# Shaping a nanobody against an antibiotic biosynthesis monooxygenase

The starting design is a 116-residue nanobody that sits across a helical stretch and nearby strand residues of its target, an antibiotic biosynthesis monooxygenase from Pseudomonadota. All structures and binding effects here are computed, and would take experiments to confirm.

Target sequence: MSAFNVVRFRVKPGQEAAFVDAHRDLAPAWPGLRRFALVQTGASSFCLIGEWQDMASIAAARPAMGAQLDRFRALLEDLGGGLGVTDPVSGEAVLEVQQVSAPTGP

Starting design: QLQLVESGGGLVQAGGSLRLSCTASGSTYEMGWFRQGPGKEREFVAVIIVVIGKTYYVDSVKGRFTISRDNAKNTLYLQMNSLKSEDTAVYYCAAKKDRGSTYYYWGKGTRVTVSS

Structure prediction before any mutation:
């Protein structure tokens, strides 16, 4: 079963391009990471979504995730409510539904 | 602010067993074990997600190690059976205090030496 790590951020106004570039310039070579996307959800709001092989791979990567956060933390605003600069959640998928498109050709 | 204290390390013969303990000073969302062998990088061993009780292991310890937790005592355990020389390492307790934490809190470690 796949696992997912999802992290919400709020970026300081005017730092959005730098925030995106920080993720572009990092070479995430974490065992078990299948792919990730950095999704913009508002003018300065972002959501990082990672798909991982399993929950063990996410747990193994947490020290590296903390180190990577340190590299761009200065670009982030506090989210409030005691969260600090990140709002992370992760878990093992308990339901996966895949729509498989038929090949279109030749 | 979250403190983690490991115990239970020591010298043991190959094929033997040890049980490590880690007591947390407060509530935790996730707790686990990492280890660092001589000349090696720190590696993941096992984790428990406290609220749902699910456990996950690195492949090399599956069937030999069991992670568990006593919720009333905020104490994490690692039962290590069928120990091998490659299990020799300093074992570190790690924990997330809450869902909003990106960083692990770390214990000081407890040394495990497996002799042949």
């Amino acid at each position: 079963m796949s696992a997912f790590n999802v992290v919400r951020f709020r970026v300081k106004p005017g730092q959005e391009a730098a925030f995106v570039d920080a993720h572009r310039d990092l070479a995430p070579a974490w065992p078990g990471l299948r792919r990730f996307a950095l999704v913009q959800t508002g003018a300065s709001s972002f959501c990082l979504i990672g798909e991982w092989q399993d929950m063990a791979s996410i747990a193994a990567a947490r020290p590296a995730m903390g180190a990577q956060l340190d590299r761009f933390r200065a670009l982030l605003e506090d989210l409030g409510g005691g969260l600090g600069v990140t709002d992370p959640v992760s878990g093992e998928a308990v339901l996966e539904v895949q729509q498989v498109s038929a090949p279109t050709g030749p | 602010q979250l403190q983690l204290v490991e115990s239970g390390g020591g010298l043991v013969q190959a094929g033997g067993s040890l049980r490590l303990s880690c007591t947390a000073s407060g509530s935790t969302y996730e707790m686990g074990w990492f280890r660092q062998g001589p000349g090696k990088e720190r590696e993941f061993v096992a984790v428990i997600i406290v609220v749902i009780g699910k456990t996950y292991y690195v492949d090399s310890v599956k069937g030999r190690f069991t992670i568990s937790r006593d919720n009333a005592k905020n104490t994490l355990y690692l039962q290590m059976n069928s120990l091998k020389s490659e299990d020799t390492a300093v074992y570190y307790c790690a924990a997330k205090k809450d869902r909003g934490s990106t960083y692990y809190y770390w214990g000081k470690g407890t040394r495990v030496t497996v002799s042949s």

Numbering runs sequentially along each chain, not by an antibody scheme. The binder's Phe34, Phe44, Val47, Tyr104 and Trp106 cover a helical patch formed by the target's Ala56, Ala59, Ala60 and Pro63. Beside it, target Arg62 forms a salt bridge with binder Glu30 and lies against binder Lys96. The binder's Lys54 and Tyr56 meet target Glu92, while its loop from Arg99 to Tyr103 reaches from target Asp87 and Val89 to target Leu69 and Asp70.

## Y104L

Does Y104L give the target a stronger partner than the starting design?

Yes, the prediction is a stronger partner, and it becomes the running best. Leucine rests against target Arg62 and Pro63 just as tyrosine does. An aromatic ring seems unnecessary here, though the unchanged contacts do not explain the gain.

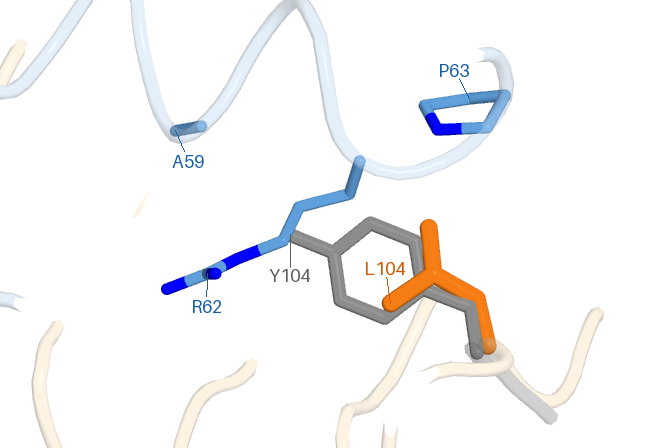
Y104L beside target Ala59, Arg62 and Pro63, with the old side chain gray, the new one orange and target residues blue. Here and below, any dashes link polar atoms that lie close in one sampled model; the description keeps to bonds found in a majority of the models.

## E30W

Does E30W strengthen the binder's hold on the target?

No, predicted binding gets much weaker. The salt bridge to target Arg62 disappears, and tryptophan only grazes that residue. Binder Lys96 also loses its packing against Arg62, as does binder Tyr56 against target Glu92. A bulky neutral ring appears to be a poor substitute for a complementary charge.

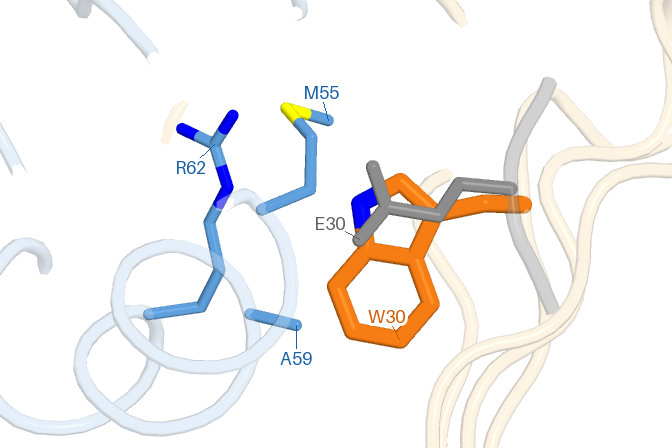
E30W with target Met55, Ala59 and Arg62.

## I49L+Y56F+G100P

What happens to affinity when I49L+Y56F+G100P is introduced?

Computed affinity falls sharply. Leu49 makes fuller contact with target Met55, and Pro100 settles against target Leu83 and Pro88. Phe56 keeps the tyrosine's packing but lacks the hydroxyl that hydrogen-bonds to target Glu92. That loss, or a loop stiffened by proline, may outweigh the added contacts.

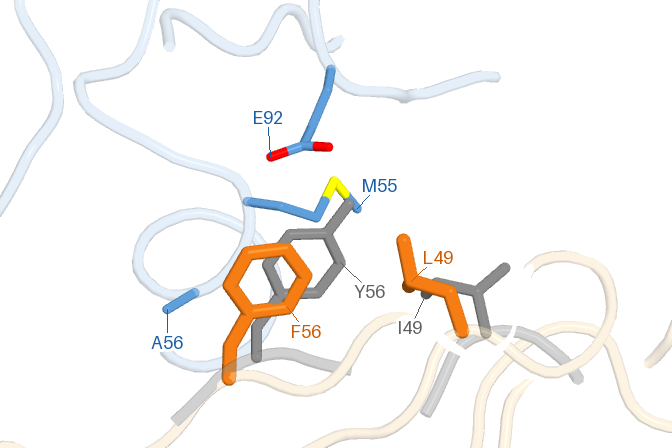
Y56F and I49L near target Met55, Ala56 and Glu92.

## Y56L+Y103R+L104P

Does Y56L+Y103R+L104P show enhanced affinity over the running best?

No, predicted affinity is greatly diminished, and the binder cannot be placed reliably. The design gives up two hydrogen-bonding tyrosines: Tyr56, which meets target Glu92, and Tyr103, which meets target Asp70 and Arg73. Proline may also distort the loop beside target Pro63, but the effects cannot be separated.

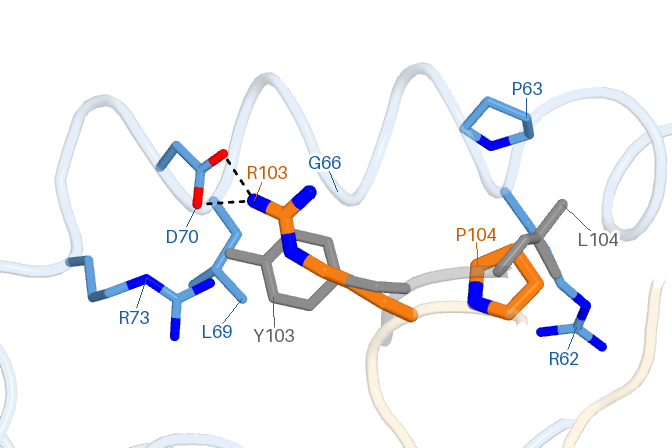
Y103R and L104P along target Arg62, Pro63, Asp70 and Arg73.

## Y103H

Would Y103H make a stronger partner than the running best?

No, a weaker one is predicted. Tyr103 lies along target Gly66, Leu69 and Asp70 and hydrogen-bonds to Asp70 and Arg73, whereas histidine finds no lasting contact. Binder Thr102 also loses its hydrogen bond to target Thr86. In this version of the loop, the smaller ring seems to seat poorly.

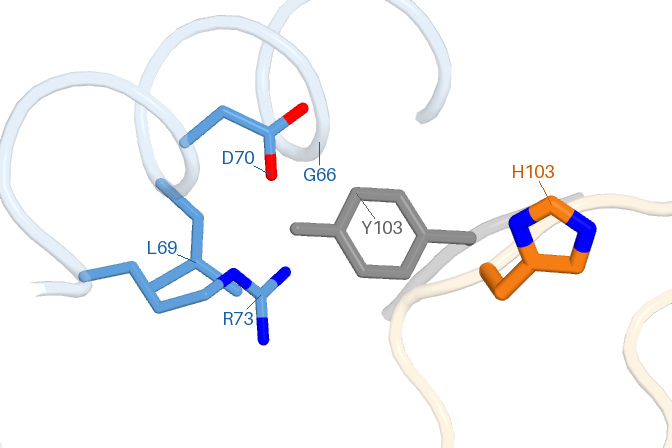
Y103H facing target Gly66, Leu69, Asp70 and Arg73.

## R99Y+G100R+Y103V

Does R99Y+G100R+Y103V tighten the binder's grip?

No, modelled binding gets weaker. Tyr99 preserves contact with target Val89 and Arg100 reaches target Leu83, but Val103 has no stable hold on the helix. The bond from binder Thr102 to target Thr86 is lost again. Valine is plausibly too short to do the tyrosine's job.

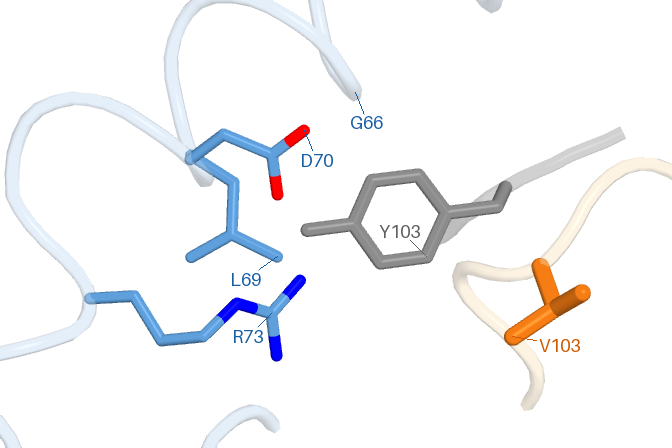
Y103V with target Gly66, Leu69, Asp70 and Arg73.

## Y56M+Y103L+L104M

How does affinity respond to Y56M+Y103L+L104M?

Predicted affinity falls steeply, with no dependable bound arrangement. The new side chains are all hydrophobic, but they cannot reproduce the tyrosines' hydrogen bonds to target Glu92, Asp70 and Arg73. Nonpolar bulk alone is probably not enough for these partly charged surfaces.

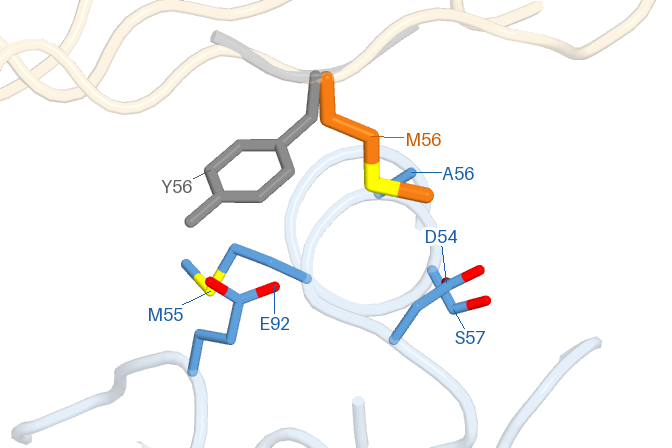
Y56M laid onto the earlier design's pose, near target Met55, Ala56 and Glu92.

## V47A

Does the V47A design have higher affinity than the running best?

No, its computed affinity is far lower, and its position on the target becomes uncertain. Val47 touches target Ala59, and trimming it to alanine may leave a gap in the nonpolar patch. That modest contact does not fully explain so large a loss.

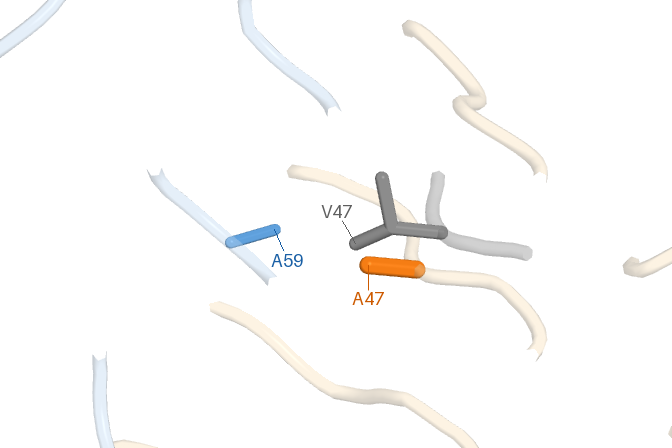
V47A opposite target Ala59.

## G100V+Y103H+L104Y

Does G100V+Y103H+L104Y offer the target a stronger partner?

Yes, a stronger partner is predicted, and all three changes enter the running best. Val100 presses against target Pro88, which glycine only brushes. His103 now touches target Gly66 and hydrogen-bonds to its backbone and to Asp70, while the restored Tyr104 covers target Arg62 and Pro63. Binder Thr102 switches its hydrogen bond from target Thr86 to Arg73. Since Y103H alone fares worse, histidine's fit appears to depend on its neighbors.

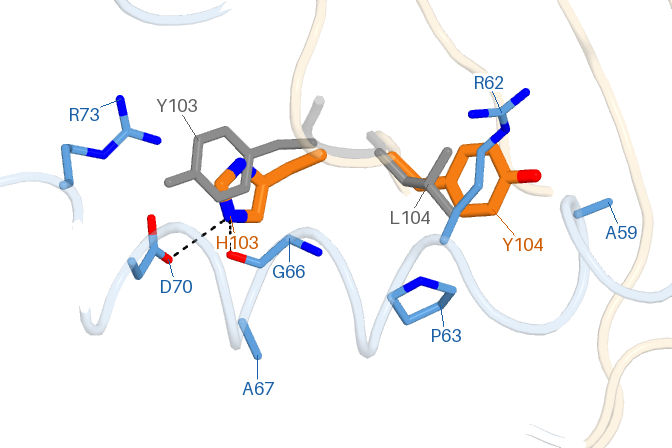
Y103H and L104Y beside target Arg62, Pro63, Gly66 and Asp70.

## R99N+T102Y+Y104F

Does R99N+T102Y+Y104F strengthen binding?

No, binding is expected to be much weaker, and no clear placement emerges. In the running best, Arg99 forms a salt bridge with target Asp87, bonds to the backbone of Pro88 and leans on Val89. Short, neutral asparagine is unlikely to replace all that, and tyrosine may crowd the space Thr102 occupies beside target Leu69.

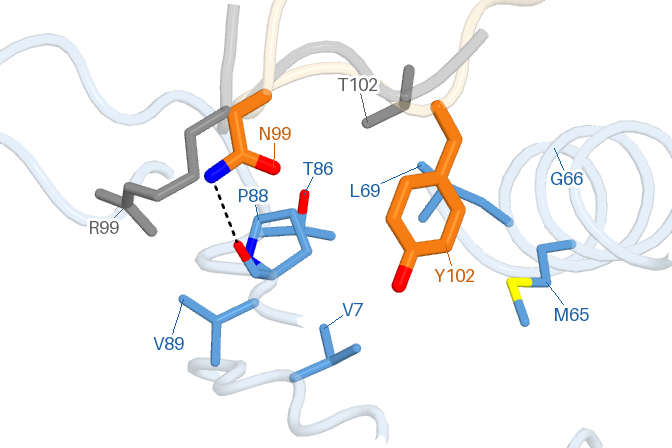
T102Y and R99N among target Leu69, Thr86, Pro88 and Val89.

## Y56D

What does Y56D do to affinity?

Predicted affinity drops heavily, leaving no trustworthy model of the complex. Binder Tyr56 lies against target Met55, Ala56 and Glu92 and hydrogen-bonds to the glutamate. Aspartate probably forfeits both roles, while bringing a charge to a partly nonpolar site.

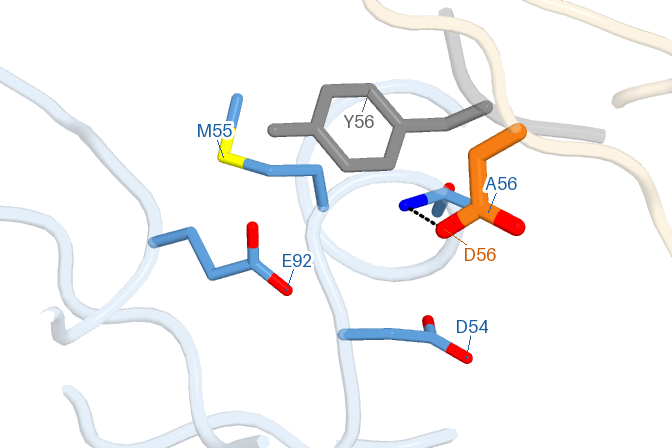
Y56D near target Asp54, Met55, Ala56 and Glu92.

## Y56R

Is affinity enhanced over the running best with Y56R?

No, it is greatly diminished in the prediction, and the binder finds no definite position. Arginine could in principle pair with target Glu92, yet it fares badly too. This suggests that the site needs the tyrosine's shape and packing more than an opposite charge.

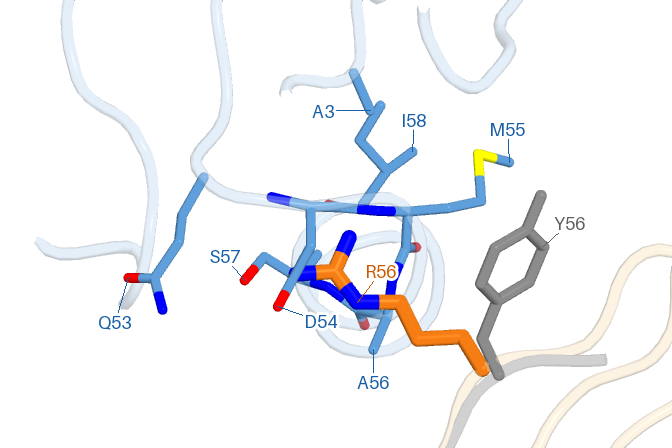
Y56R laid onto the earlier design's pose, by target Asp54, Met55 and Ala56.

## R99K+T102Q+Y104W

Is R99K+T102Q+Y104W a stronger partner for the target?

No, it is modelled as a far weaker one, with an unresolved binding geometry. Lysine keeps the charge that suits target Asp87 but lacks arginine's broad hydrogen-bonding group. Glutamine and tryptophan add bulk where the binder meets target Leu69 and Pro63, respectively. Any of these could contribute.

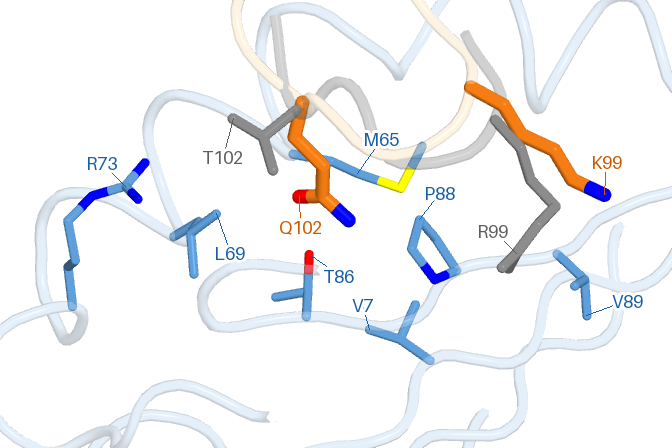
T102Q and R99K with target Leu69, Arg73, Pro88 and Val89.

## Y56E

Does Y56E help the binder hold on?

No, computed binding is much weaker, and the complex is poorly defined. Glutamate reaches farther than aspartate, but it offers neither a ring for target Met55 and Ala56 nor a hydroxyl for Glu92. Those missing features are again the likely cause.

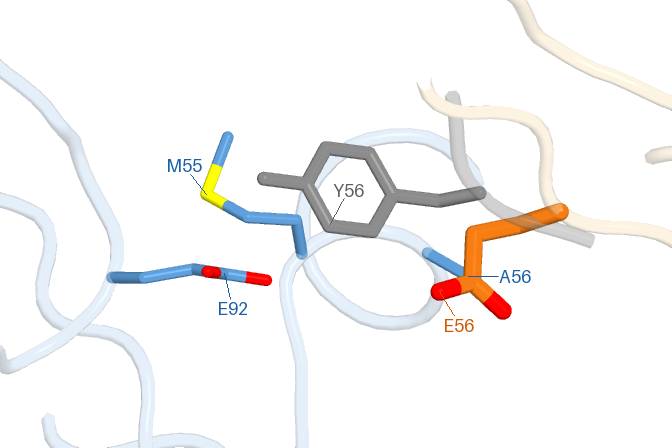
Y56E beside target Met55, Ala56 and Glu92.

## E30W+H103N+Y104I

What becomes of affinity with E30W+H103N+Y104I?

Predicted affinity falls a long way, and the binder has no reliable placement. The design removes the salt bridge to target Arg62, replaces the histidine bonded to target Gly66 and Asp70, and alters the side chain over Pro63. E30W is a likely contributor, given its effect alone.

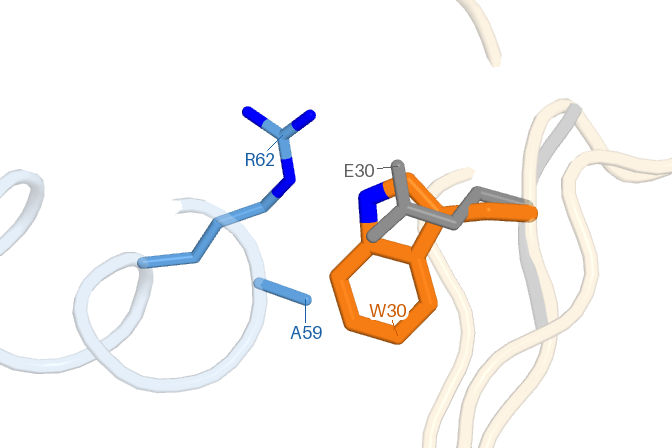
E30W laid onto the earlier design's pose, next to target Ala59 and Arg62.

## V47W+H103K+Y104D

Does V47W+H103K+Y104D improve on the running best's affinity?

No, expected affinity is much reduced, with no convincing fit to the target. Tryptophan may be too large for valine's place against target Ala59. Lysine and aspartate also put charges where rings lie against target Gly66 and Pro63, so no single change can be blamed.

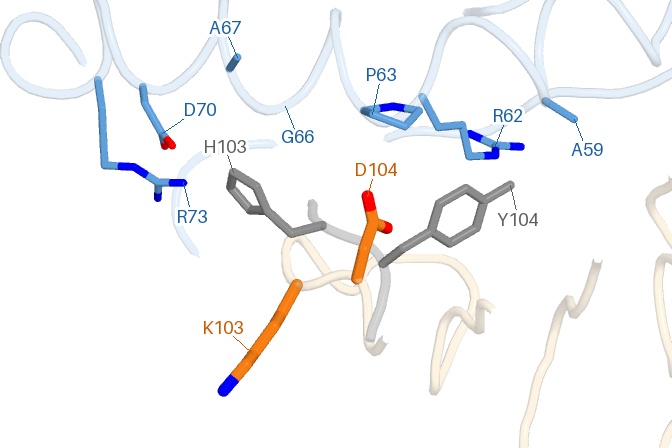
Y104D and H103K laid onto the earlier design's pose, along target Arg62, Pro63, Gly66 and Asp70.

## V47I+R99K+Y104L

Does the target get a stronger partner from V47I+R99K+Y104L?

No, a much weaker one is predicted. Ile47 and Leu104 retain their positions' contacts, and Lys99 still pairs with target Asp87, but it loses the backbone bond to Pro88 and the contact with Val89. Binder Tyr56 and His103 lose hydrogen bonds to target Glu92 and Gly66, and binder Val100 shifts from target Pro88 to Leu83. Together, these conservative changes seem to unsettle much of the interface.

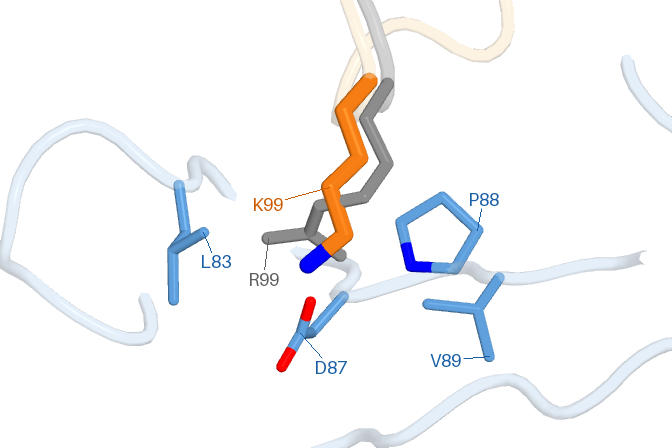
R99K near target Leu83, Asp87, Pro88 and Val89.

## K96L+H103Y+Y104L

Does K96L+H103Y+Y104L strengthen the hold on the target?

Yes, predicted binding strengthens, and this becomes the running best. Leu96 keeps lysine's contact with target Arg62 without its positive charge, which plausibly relieves repulsion. Tyr103 spreads over target Gly66, Leu69 and Asp70 and hydrogen-bonds to Asp70, while Leu104 covers target Arg62 and Pro63. Binder Thr102 moves its hydrogen bond from target Arg73 back to Thr86. The gain belongs to the combination, since K96L is not tested alone.

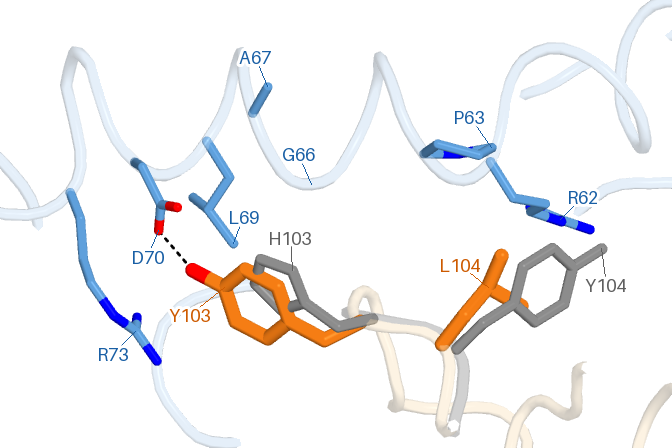
H103Y and Y104L against target Arg62, Pro63, Gly66, Leu69 and Asp70.

## K96L+G100V+Y104L and what the target wants

The best design overall differs from the start by K96L+G100V+Y104L. It is predicted to bind far better, with a confidently modelled interface.

Its sequence: QLQLVESGGGLVQAGGSLRLSCTASGSTYEMGWFRQGPGKEREFVAVIIVVIGKTYYVDSVKGRFTISRDNAKNTLYLQMNSLKSEDTAVYYCAALKDRVSTYLYWGKGTRVTVSS

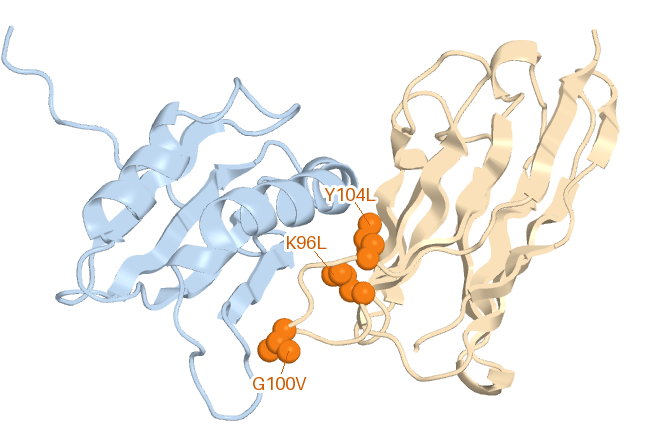
The whole complex, with the target pale blue, the binder pale orange and the side chains of K96L+G100V+Y104L as orange spheres.

The predictions favor a closely fitted nonpolar cover for the target's alanines and Pro63, supplied by binder Phe34, Phe44, Val47, Leu104 and Trp106. Of these, only positions 47 and 104 are varied: every design replacing Val47 does much worse, while leucine and tyrosine at 104 both appear in improved designs, with leucine ahead in the direct comparison.

Around that patch, they favor specific partners on the binder: Glu30 for target Arg62, Tyr56 for target Met55 and Glu92, and Arg99 for target Asp87 and the Pro88 backbone, though the evidence for arginine comes from combined changes. The best combination also has a neutral leucine at 96, valine at 100 against target Pro88, a compact threonine at 102 and a hydrogen-bonding ring at 103 for target Asp70. Tyrosine fills that last role, and histidine does so only in some surroundings.

The predictions argue against charged residues at binder position 56, trading Glu30 for neutral bulk, shrinking Val47, and giving up the hydrogen-bonding rings at 56 and 103 for purely nonpolar side chains.